Scientist: The target is the Clp ATPase C-terminal domain-containing protein.

Target sequence: MQGRLPIRVELRGLTRDDFHRILTEPQANLIKQQQALMETEGVELKFTESAIAAIAEVAEAANRMLDNIGARRLHTVIERVLADISFNAPEKAEEARRAGNPMYTYVVDEAHVRKVMTDLLQKQDLSRYVL

Starting minibinder: PSPRVRRIRRGRLELRRRNLEPFEEYLDAYELYVVAKRSGDDVSEEELARRKAEATEAYRAYQAQFQEMVREMRELVRRLDR

Colleague: All the structures and outcomes here are computed predictions, and none has been measured experimentally.

Scientist: Is the E31R variant predicted to be a stronger or weaker binder than the starting design?

Colleague: Weaker. Glu31, on the binder's first helix, rests against target Leu14, Gly70 and Ala71 and hydrogen bonds to the Ala71 backbone. Arginine keeps only Leu14, and the binder shifts, breaking the salt bridge between its Asp28 and target Arg72. A long, positive side chain seems ill suited to a spot where a backbone group can donate a hydrogen bond.

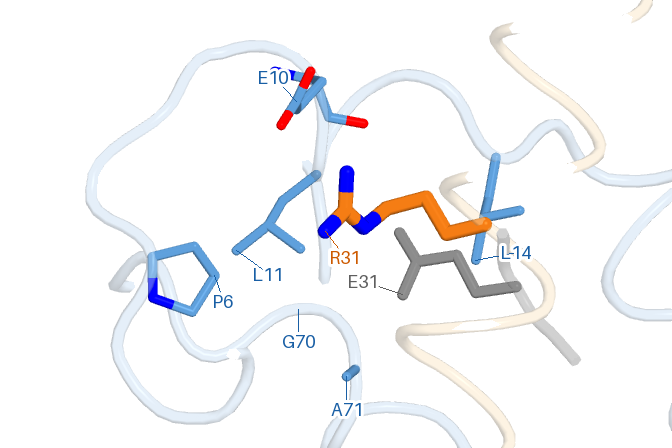
E31R near target Leu14, Gly70 and Ala71, with the old side chain gray, the new one orange and target residues blue. Throughout, dashed lines are the polar contacts of just the one model drawn; the description keeps to bonds found in a majority of the models.

Scientist: Does V5N strengthen the binder's predicted hold on the target?

Colleague: No, it stays roughly where it was, so the valine remains. Near the start of the first helix, both side chains touch target Pro90 and Glu91. Asparagine adds a hydrogen bond to Glu91, which may merely repay the cost of taking polar groups away from water.

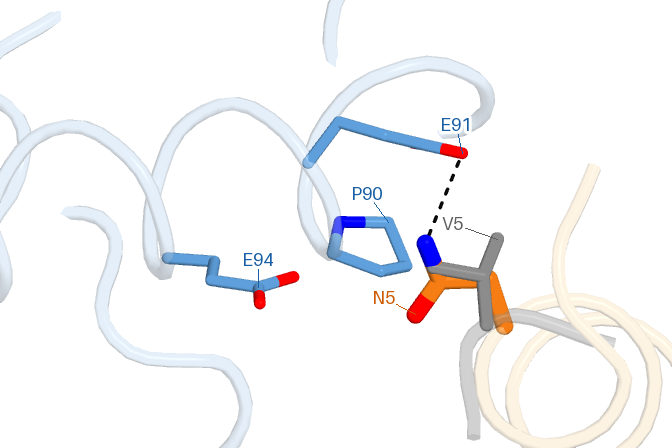
V5N with target Pro90, Glu91 and Glu94.

Scientist: After M73W, on the second helix, how well is the binder expected to bind?

Colleague: Probably less well than before. Tryptophan lies against target Thr40 and Glu41 just as methionine does, so its bulk finds no new partner. Elsewhere, binder Arg16 gains a hydrogen bond to target Gln34, while binder Val5 loses target Glu91. The contacts don't clearly explain the decline.

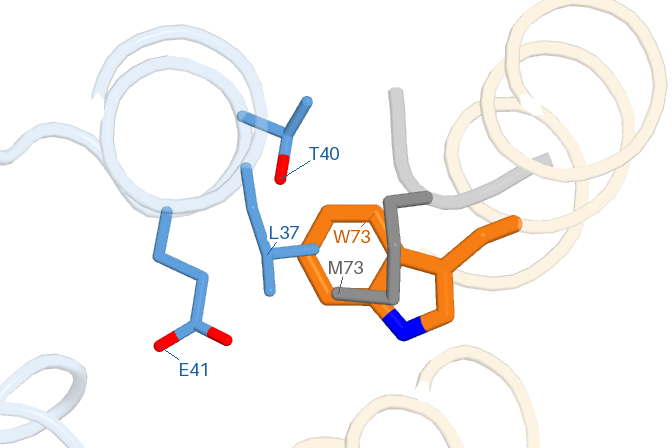
M73W with target Leu37, Thr40 and Glu41.

Scientist: Should R9V be considered a downgrade?

Colleague: Yes, a predicted downgrade. From the first helix, Arg9 leans on target Phe87, hydrogen bonds to its backbone and forms a salt bridge with target Glu91. Valine makes no lasting contact, presumably because it has neither the reach nor the charge.

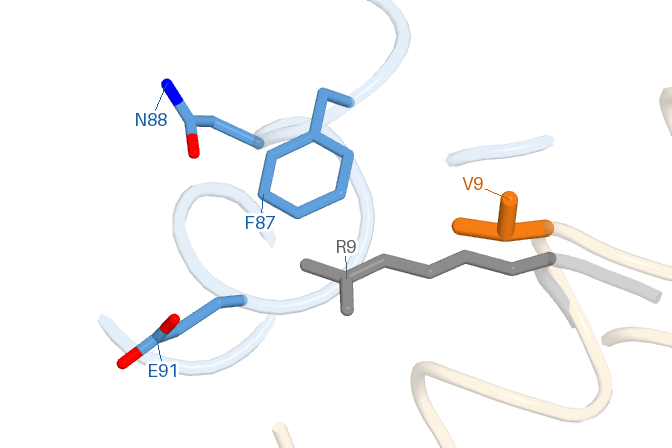
R9V with target Phe87, Asn88 and Glu91.

Scientist: With L27S and Y59F together, is the modelled binding stronger or weaker?

Colleague: Weaker. Serine on the first helix still touches target Ala71, though it offers less nonpolar surface than leucine. On the second helix, phenylalanine keeps target Gln27 and Ala28 and adds Glu25, but lacks the hydroxyl and loses tyrosine's hydrogen bond to the Gln27 backbone. Either mutation could be responsible.

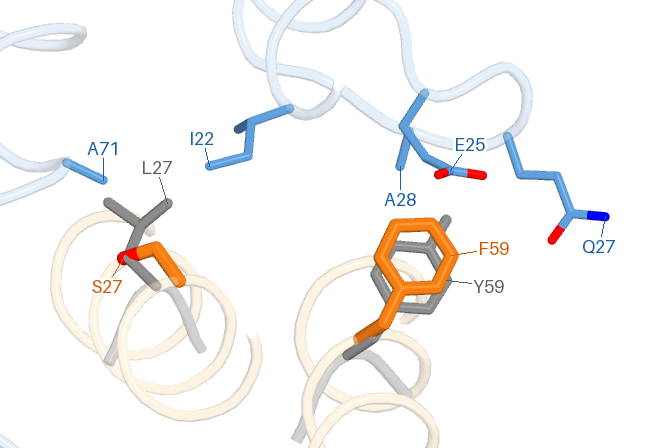
L27S and Y59F with target Glu25, Gln27, Ala28 and Ala71, the old binder laid onto the new pose.

Scientist: Does K37Q tighten the predicted hold?

Colleague: Yes, it strengthens binding, and this becomes the best design so far. Lys37, on the first helix, has no stable partner, whereas glutamine hydrogen bonds to target Arg21. Binder Val34 also settles against that arginine. Replacing a positive charge with a neutral hydrogen bond acceptor plausibly suits this neighbor, even though binder Tyr59 loses its bond to the target's Gln27 backbone.

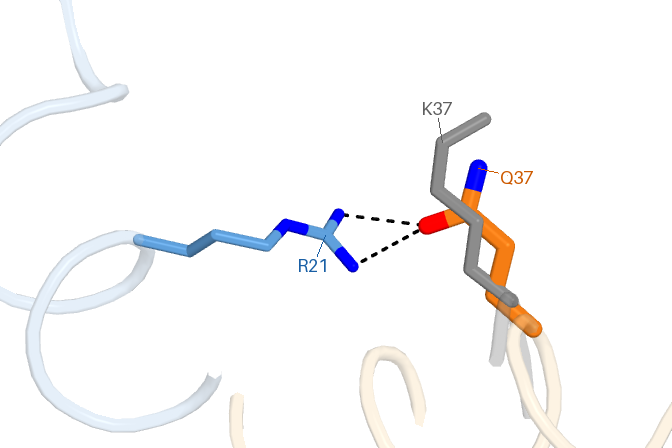
K37Q with target Arg21.

Scientist: How well does the binder do after V5L and V77F?

Colleague: Probably less well than the best design so far. Leu5 keeps target Pro90 but loses Glu91. On the second helix, Val77 only grazes target Thr40, while phenylalanine reaches Glu41. A nonpolar ring may be a poor companion for that acid, but this step can't separate the two mutations.

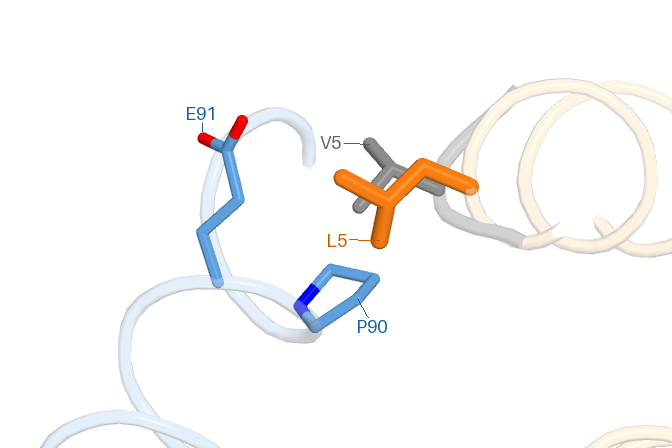
V5L with target Pro90 and Glu91.

Scientist: Would F66Y count as a downgrade from the best design so far?

Colleague: Yes, the predictions make it one. Phe66, on the second helix, covers target Gln33, Ala36 and Leu37. Tyrosine stays on Gln33 and hydrogen bonds to its backbone, but gives up the other two. I infer that the nonpolar packing is worth more than the new bond.

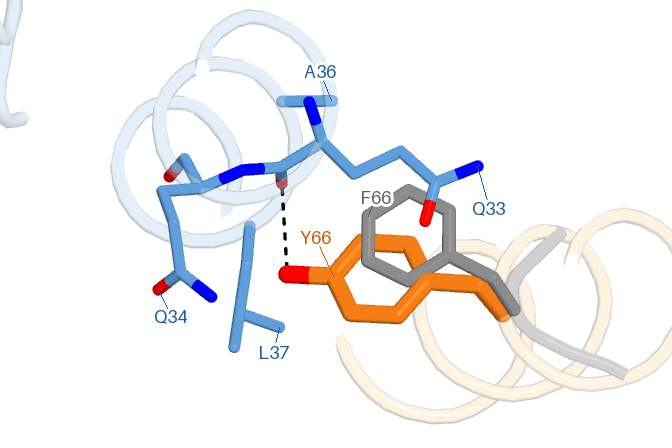
F66Y with target Gln33, Ala36 and Leu37.

Scientist: Is a variant with E31M and V77H predicted to be stronger or weaker?

Colleague: Weaker. Methionine nestles among target Leu11, Leu14, Ile22 and Ala71, but loses glutamate's backbone hydrogen bond, and binder Asp28 again loses its salt bridge to target Arg72. His77 reaches target Glu41. Nonpolar contact may be no substitute for the glutamate's bond, although the histidine could share the blame.

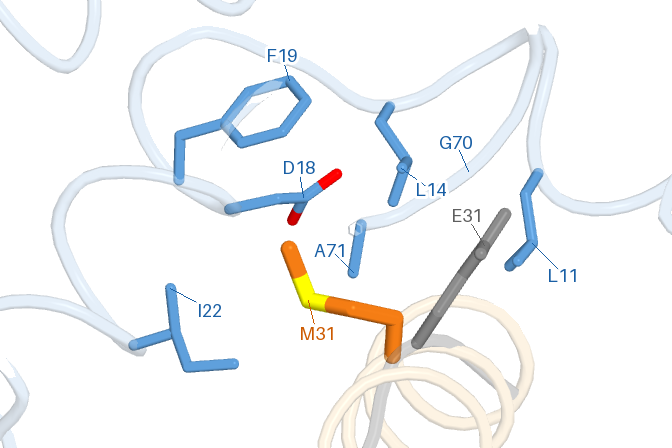
E31M with target Leu11, Leu14, Ile22 and Ala71.

Scientist: Does V34I strengthen the computed binding?

Colleague: No, it stays about level, and the valine is kept. On the first helix, isoleucine retains target Asp18 and Arg21 and extends to Ile22, while binder Arg4 loses touch with target Glu94. There seems to be room for an extra carbon, but little reward.

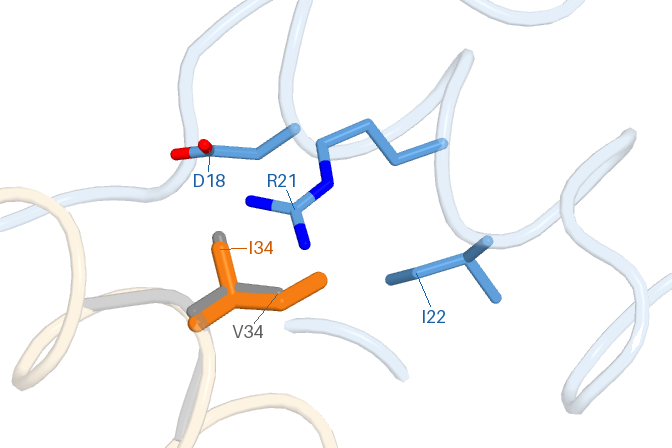
V34I with target Asp18, Arg21 and Ile22.

Scientist: After E24H, how well is the binder expected to bind?

Colleague: Probably better than before, so His24 joins Gln37 in the best design so far. Glu24, on the first helix, lies against target Arg72 and forms a salt bridge with it. Histidine keeps the contact and hydrogen bonds to both Arg72 and target His75. Its ring can donate and accept hydrogen bonds, which may fit this pair better than a plain negative charge.

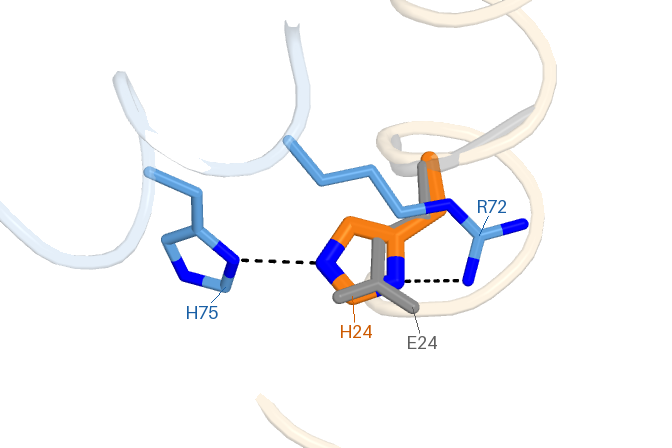
E24H with target Arg72 and His75.

Scientist: On this updated design, is E31R a downgrade?

Colleague: Yes, and a large one in the predictions. Arginine keeps target Leu14 and bonds to the target's Arg12 backbone, but abandons Gly70 and Ala71. The binder shifts again, losing the hydrogen bonds from its His24 to target His75 and from its Tyr30 to target Glu25. Glu31 appears to help hold the whole helix in place.

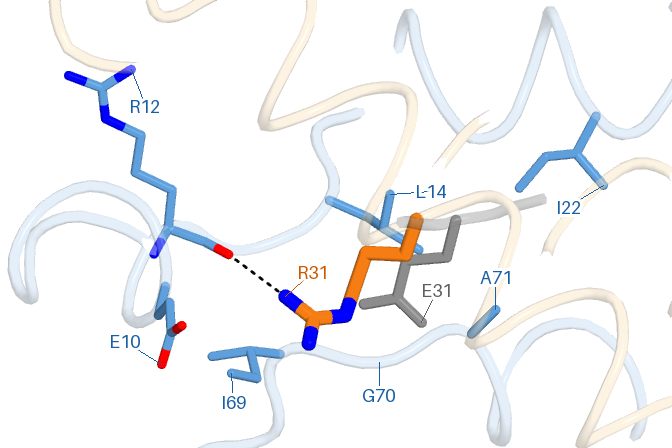
E31R with target Arg12, Leu14, Gly70 and Ala71.

Scientist: Do F66L and R74Y make a stronger or weaker binder in the predictions?

Colleague: Weaker. In the best design so far, Phe66 touches target Gln33 and Ala36; leucine trades Ala36 for Leu37. Farther along the second helix, Arg74 rests on target Thr40, which tyrosine hardly reaches. Losing the broad ring, the arginine's contact or both could account for it.

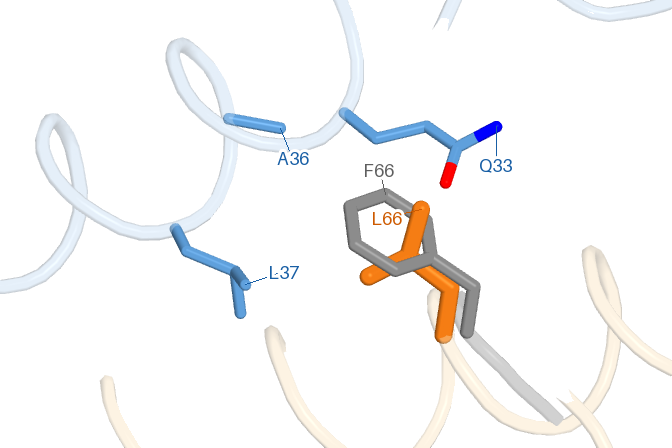
F66L with target Gln33, Ala36 and Leu37.

Scientist: Do H24D and Y59I strengthen the modelled hold?

Colleague: No, binding gets weaker. Asp24 restores a salt bridge to target Arg72 but drops histidine's link to His75. Tyr59 by now sits on target Pro26 and hydrogen bonds to the Ala28 backbone; isoleucine keeps only Pro26. Both mutations give up hydrogen bonding, so I can't single one out.

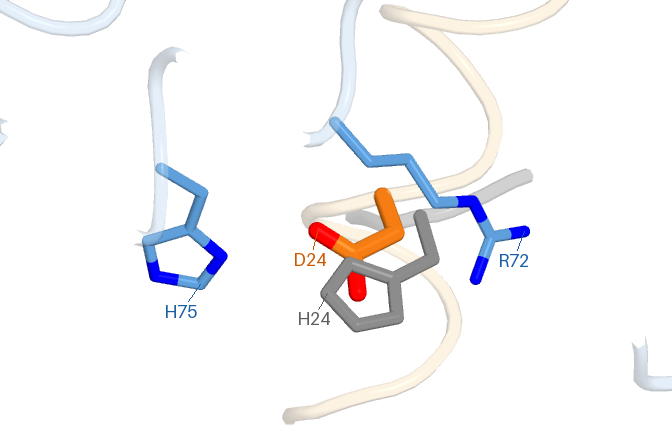
H24D with target Arg72 and His75.

Scientist: How well is the binder expected to do after Y30M?

Colleague: Probably about as well as before, and the tyrosine stays. From the first helix, Tyr30 touches target Ile22 and Pro26 and hydrogen bonds to Glu25. Methionine lies against Ile22 and Glu25 without that bond, and binder Tyr59 moves its backbone bond from target Ala28 to Gln27. Tyr30's hydroxyl looks dispensable.

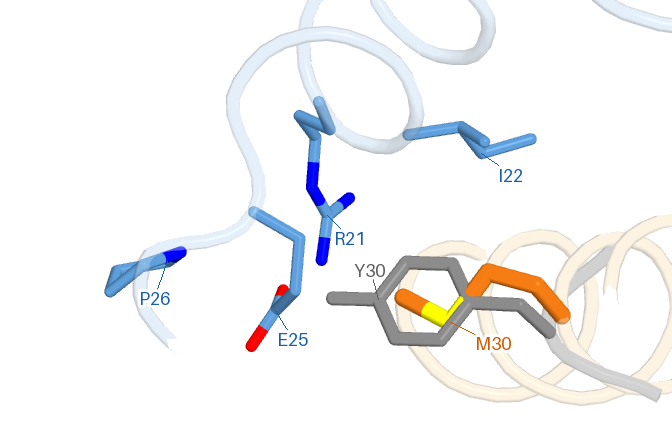
Y30M with target Ile22, Glu25 and Pro26.

Scientist: Should R16E with F66I be considered a downgrade?

Colleague: Yes, a predicted downgrade. Arg16, on the first helix, only brushes target Gln34 and Leu37, and glutamate finds no regular partner. Ile66 keeps target Gln33 but loses Ala36. That fits a preference for phenylalanine, though the charge reversal may matter too.

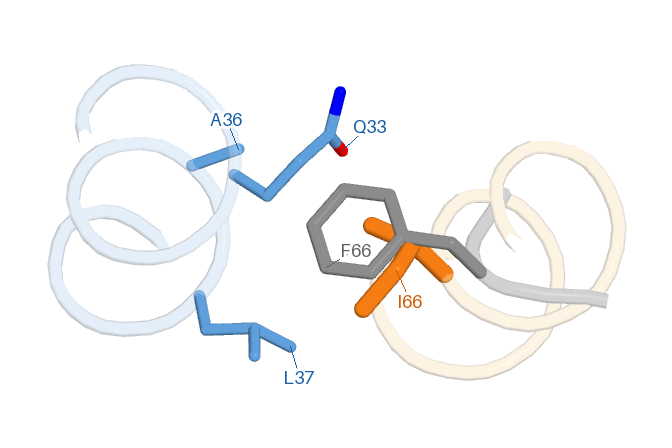
F66I with target Gln33, Ala36 and Leu37.

Scientist: Is the variant with Y30F and V35W predicted to be stronger or weaker?

Colleague: Weaker. Phe30 touches target Arg21 and Ile22, losing Pro26 and the bond to Glu25. Val35, on the same helix, scarcely meets target Leu14, while tryptophan spreads over target Arg12, Gly13 and Leu14. Meanwhile, binder Val34 loses target Arg21, and binder Arg38 no longer lies against target Asp18. Since methionine is tolerated at position 30, I suspect the tryptophan's bulk, but it isn't tried alone.

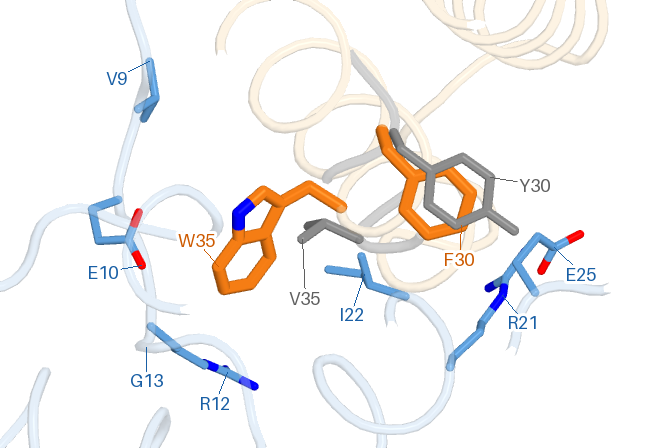
Y30F and V35W with target Arg12, Gly13, Arg21, Ile22 and Glu25.

Scientist: Do R4D and V34W strengthen the predicted binding?

Colleague: No, it gets much weaker. Asp4, at the start of the first helix, removes a positive charge near target Arg97 but finds no partner. Trp34 keeps target Asp18 and Arg21 and adds a hydrogen bond to Asp18, yet binder Gln37 loses its bond to Arg21 and binder Glu31 no longer packs against target Ala71. The ring may crowd its neighbors, though R4D could contribute.

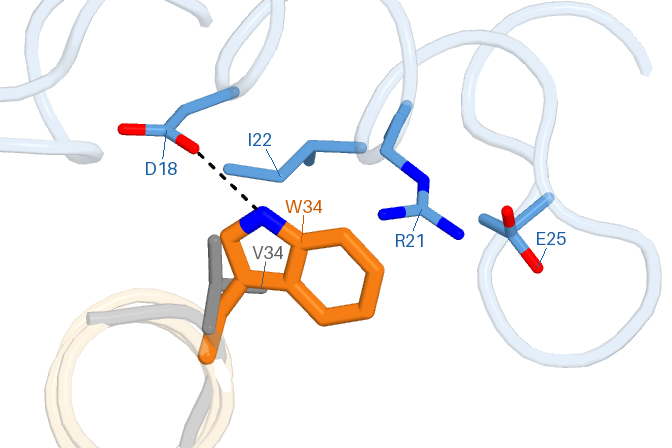
V34W with target Asp18, Arg21, Ile22 and Glu25.

Scientist: After F23T and Y59D, how well is the binder expected to bind?

Colleague: Probably better than before, and both mutations are kept. Thr23, on the first helix, retains target His75 but gives up Leu30, and binder His24 loses its bond to His75. Asp59 touches target Pro26 and Gln27 and hydrogen bonds to the backbone of both Gln27 and Ala28, where tyrosine bonds only to Ala28. A short carboxylate suits a loop's exposed backbone amides, which could explain the gain, but neither mutation is isolated.

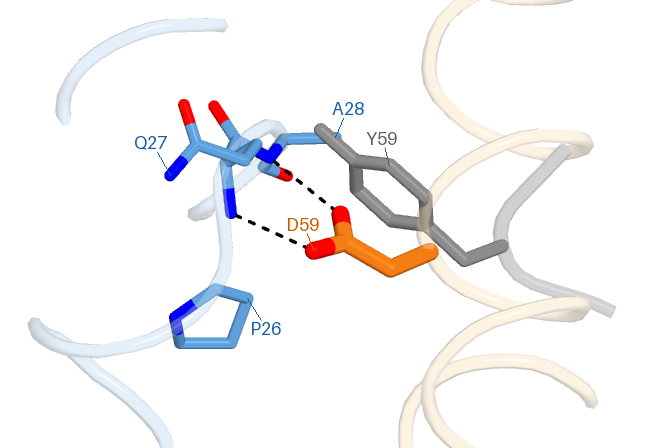
Y59D with target Pro26, Gln27 and Ala28.

Scientist: Which design comes out best overall?

Colleague: The one carrying F23T, E24H, K37Q and Y59D. It is predicted to bind far better than the start, with a confidently modelled interface.

Final sequence: PSPRVRRIRRGRLELRRRNLEPTHEYLDAYELYVVAQRSGDDVSEEELARRKAEATEADRAYQAQFQEMVREMRELVRRLDR

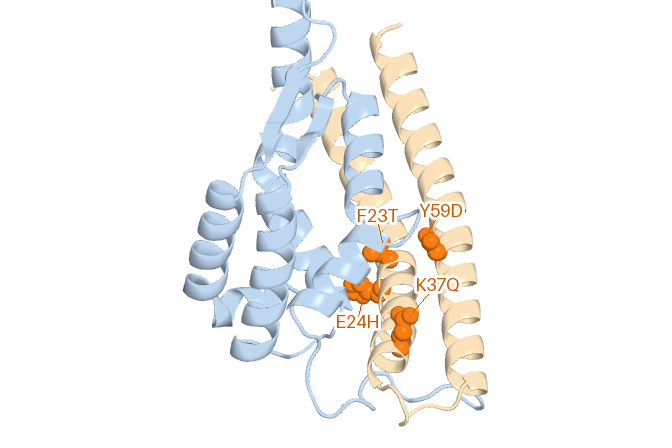
The whole final complex, with the target pale blue, the binder pale orange and the side chains that differ from the start as orange spheres.

Scientist: What does this target want from a binder?

Colleague: Along the binder's first helix, the predictions favor glutamate at 31, bonded to the target's Ala71 backbone, and arginine at 9, spanning target Phe87 and Glu91. They prefer histidine to glutamate at 24, beside target Arg72, and glutamine to lysine at 37, beside target Arg21. Binder Arg12, Asp28 and Arg38 form salt bridges with target Glu41, Arg72 and Asp18, respectively, though none is varied.

On the second helix, they favor phenylalanine at 66, over target Gln33 and Leu37, and methionine over tryptophan at 73. Aspartate at 59, against the target's Gln27 and Ala28 backbone, does well when paired with threonine at 23. There is some freedom on the first helix, which tolerates asparagine at 5, methionine at 30 and isoleucine at 34.

The predictions argue against arginine at 31, valine at 9 and tyrosine at 66. Less certainly, since these mutations come in pairs, they discourage tryptophan at 34 or 35, rings at 77 and nonpolar side chains at 59. An added contact or hydrogen bond is not enough in itself, especially when established ones are lost along the way.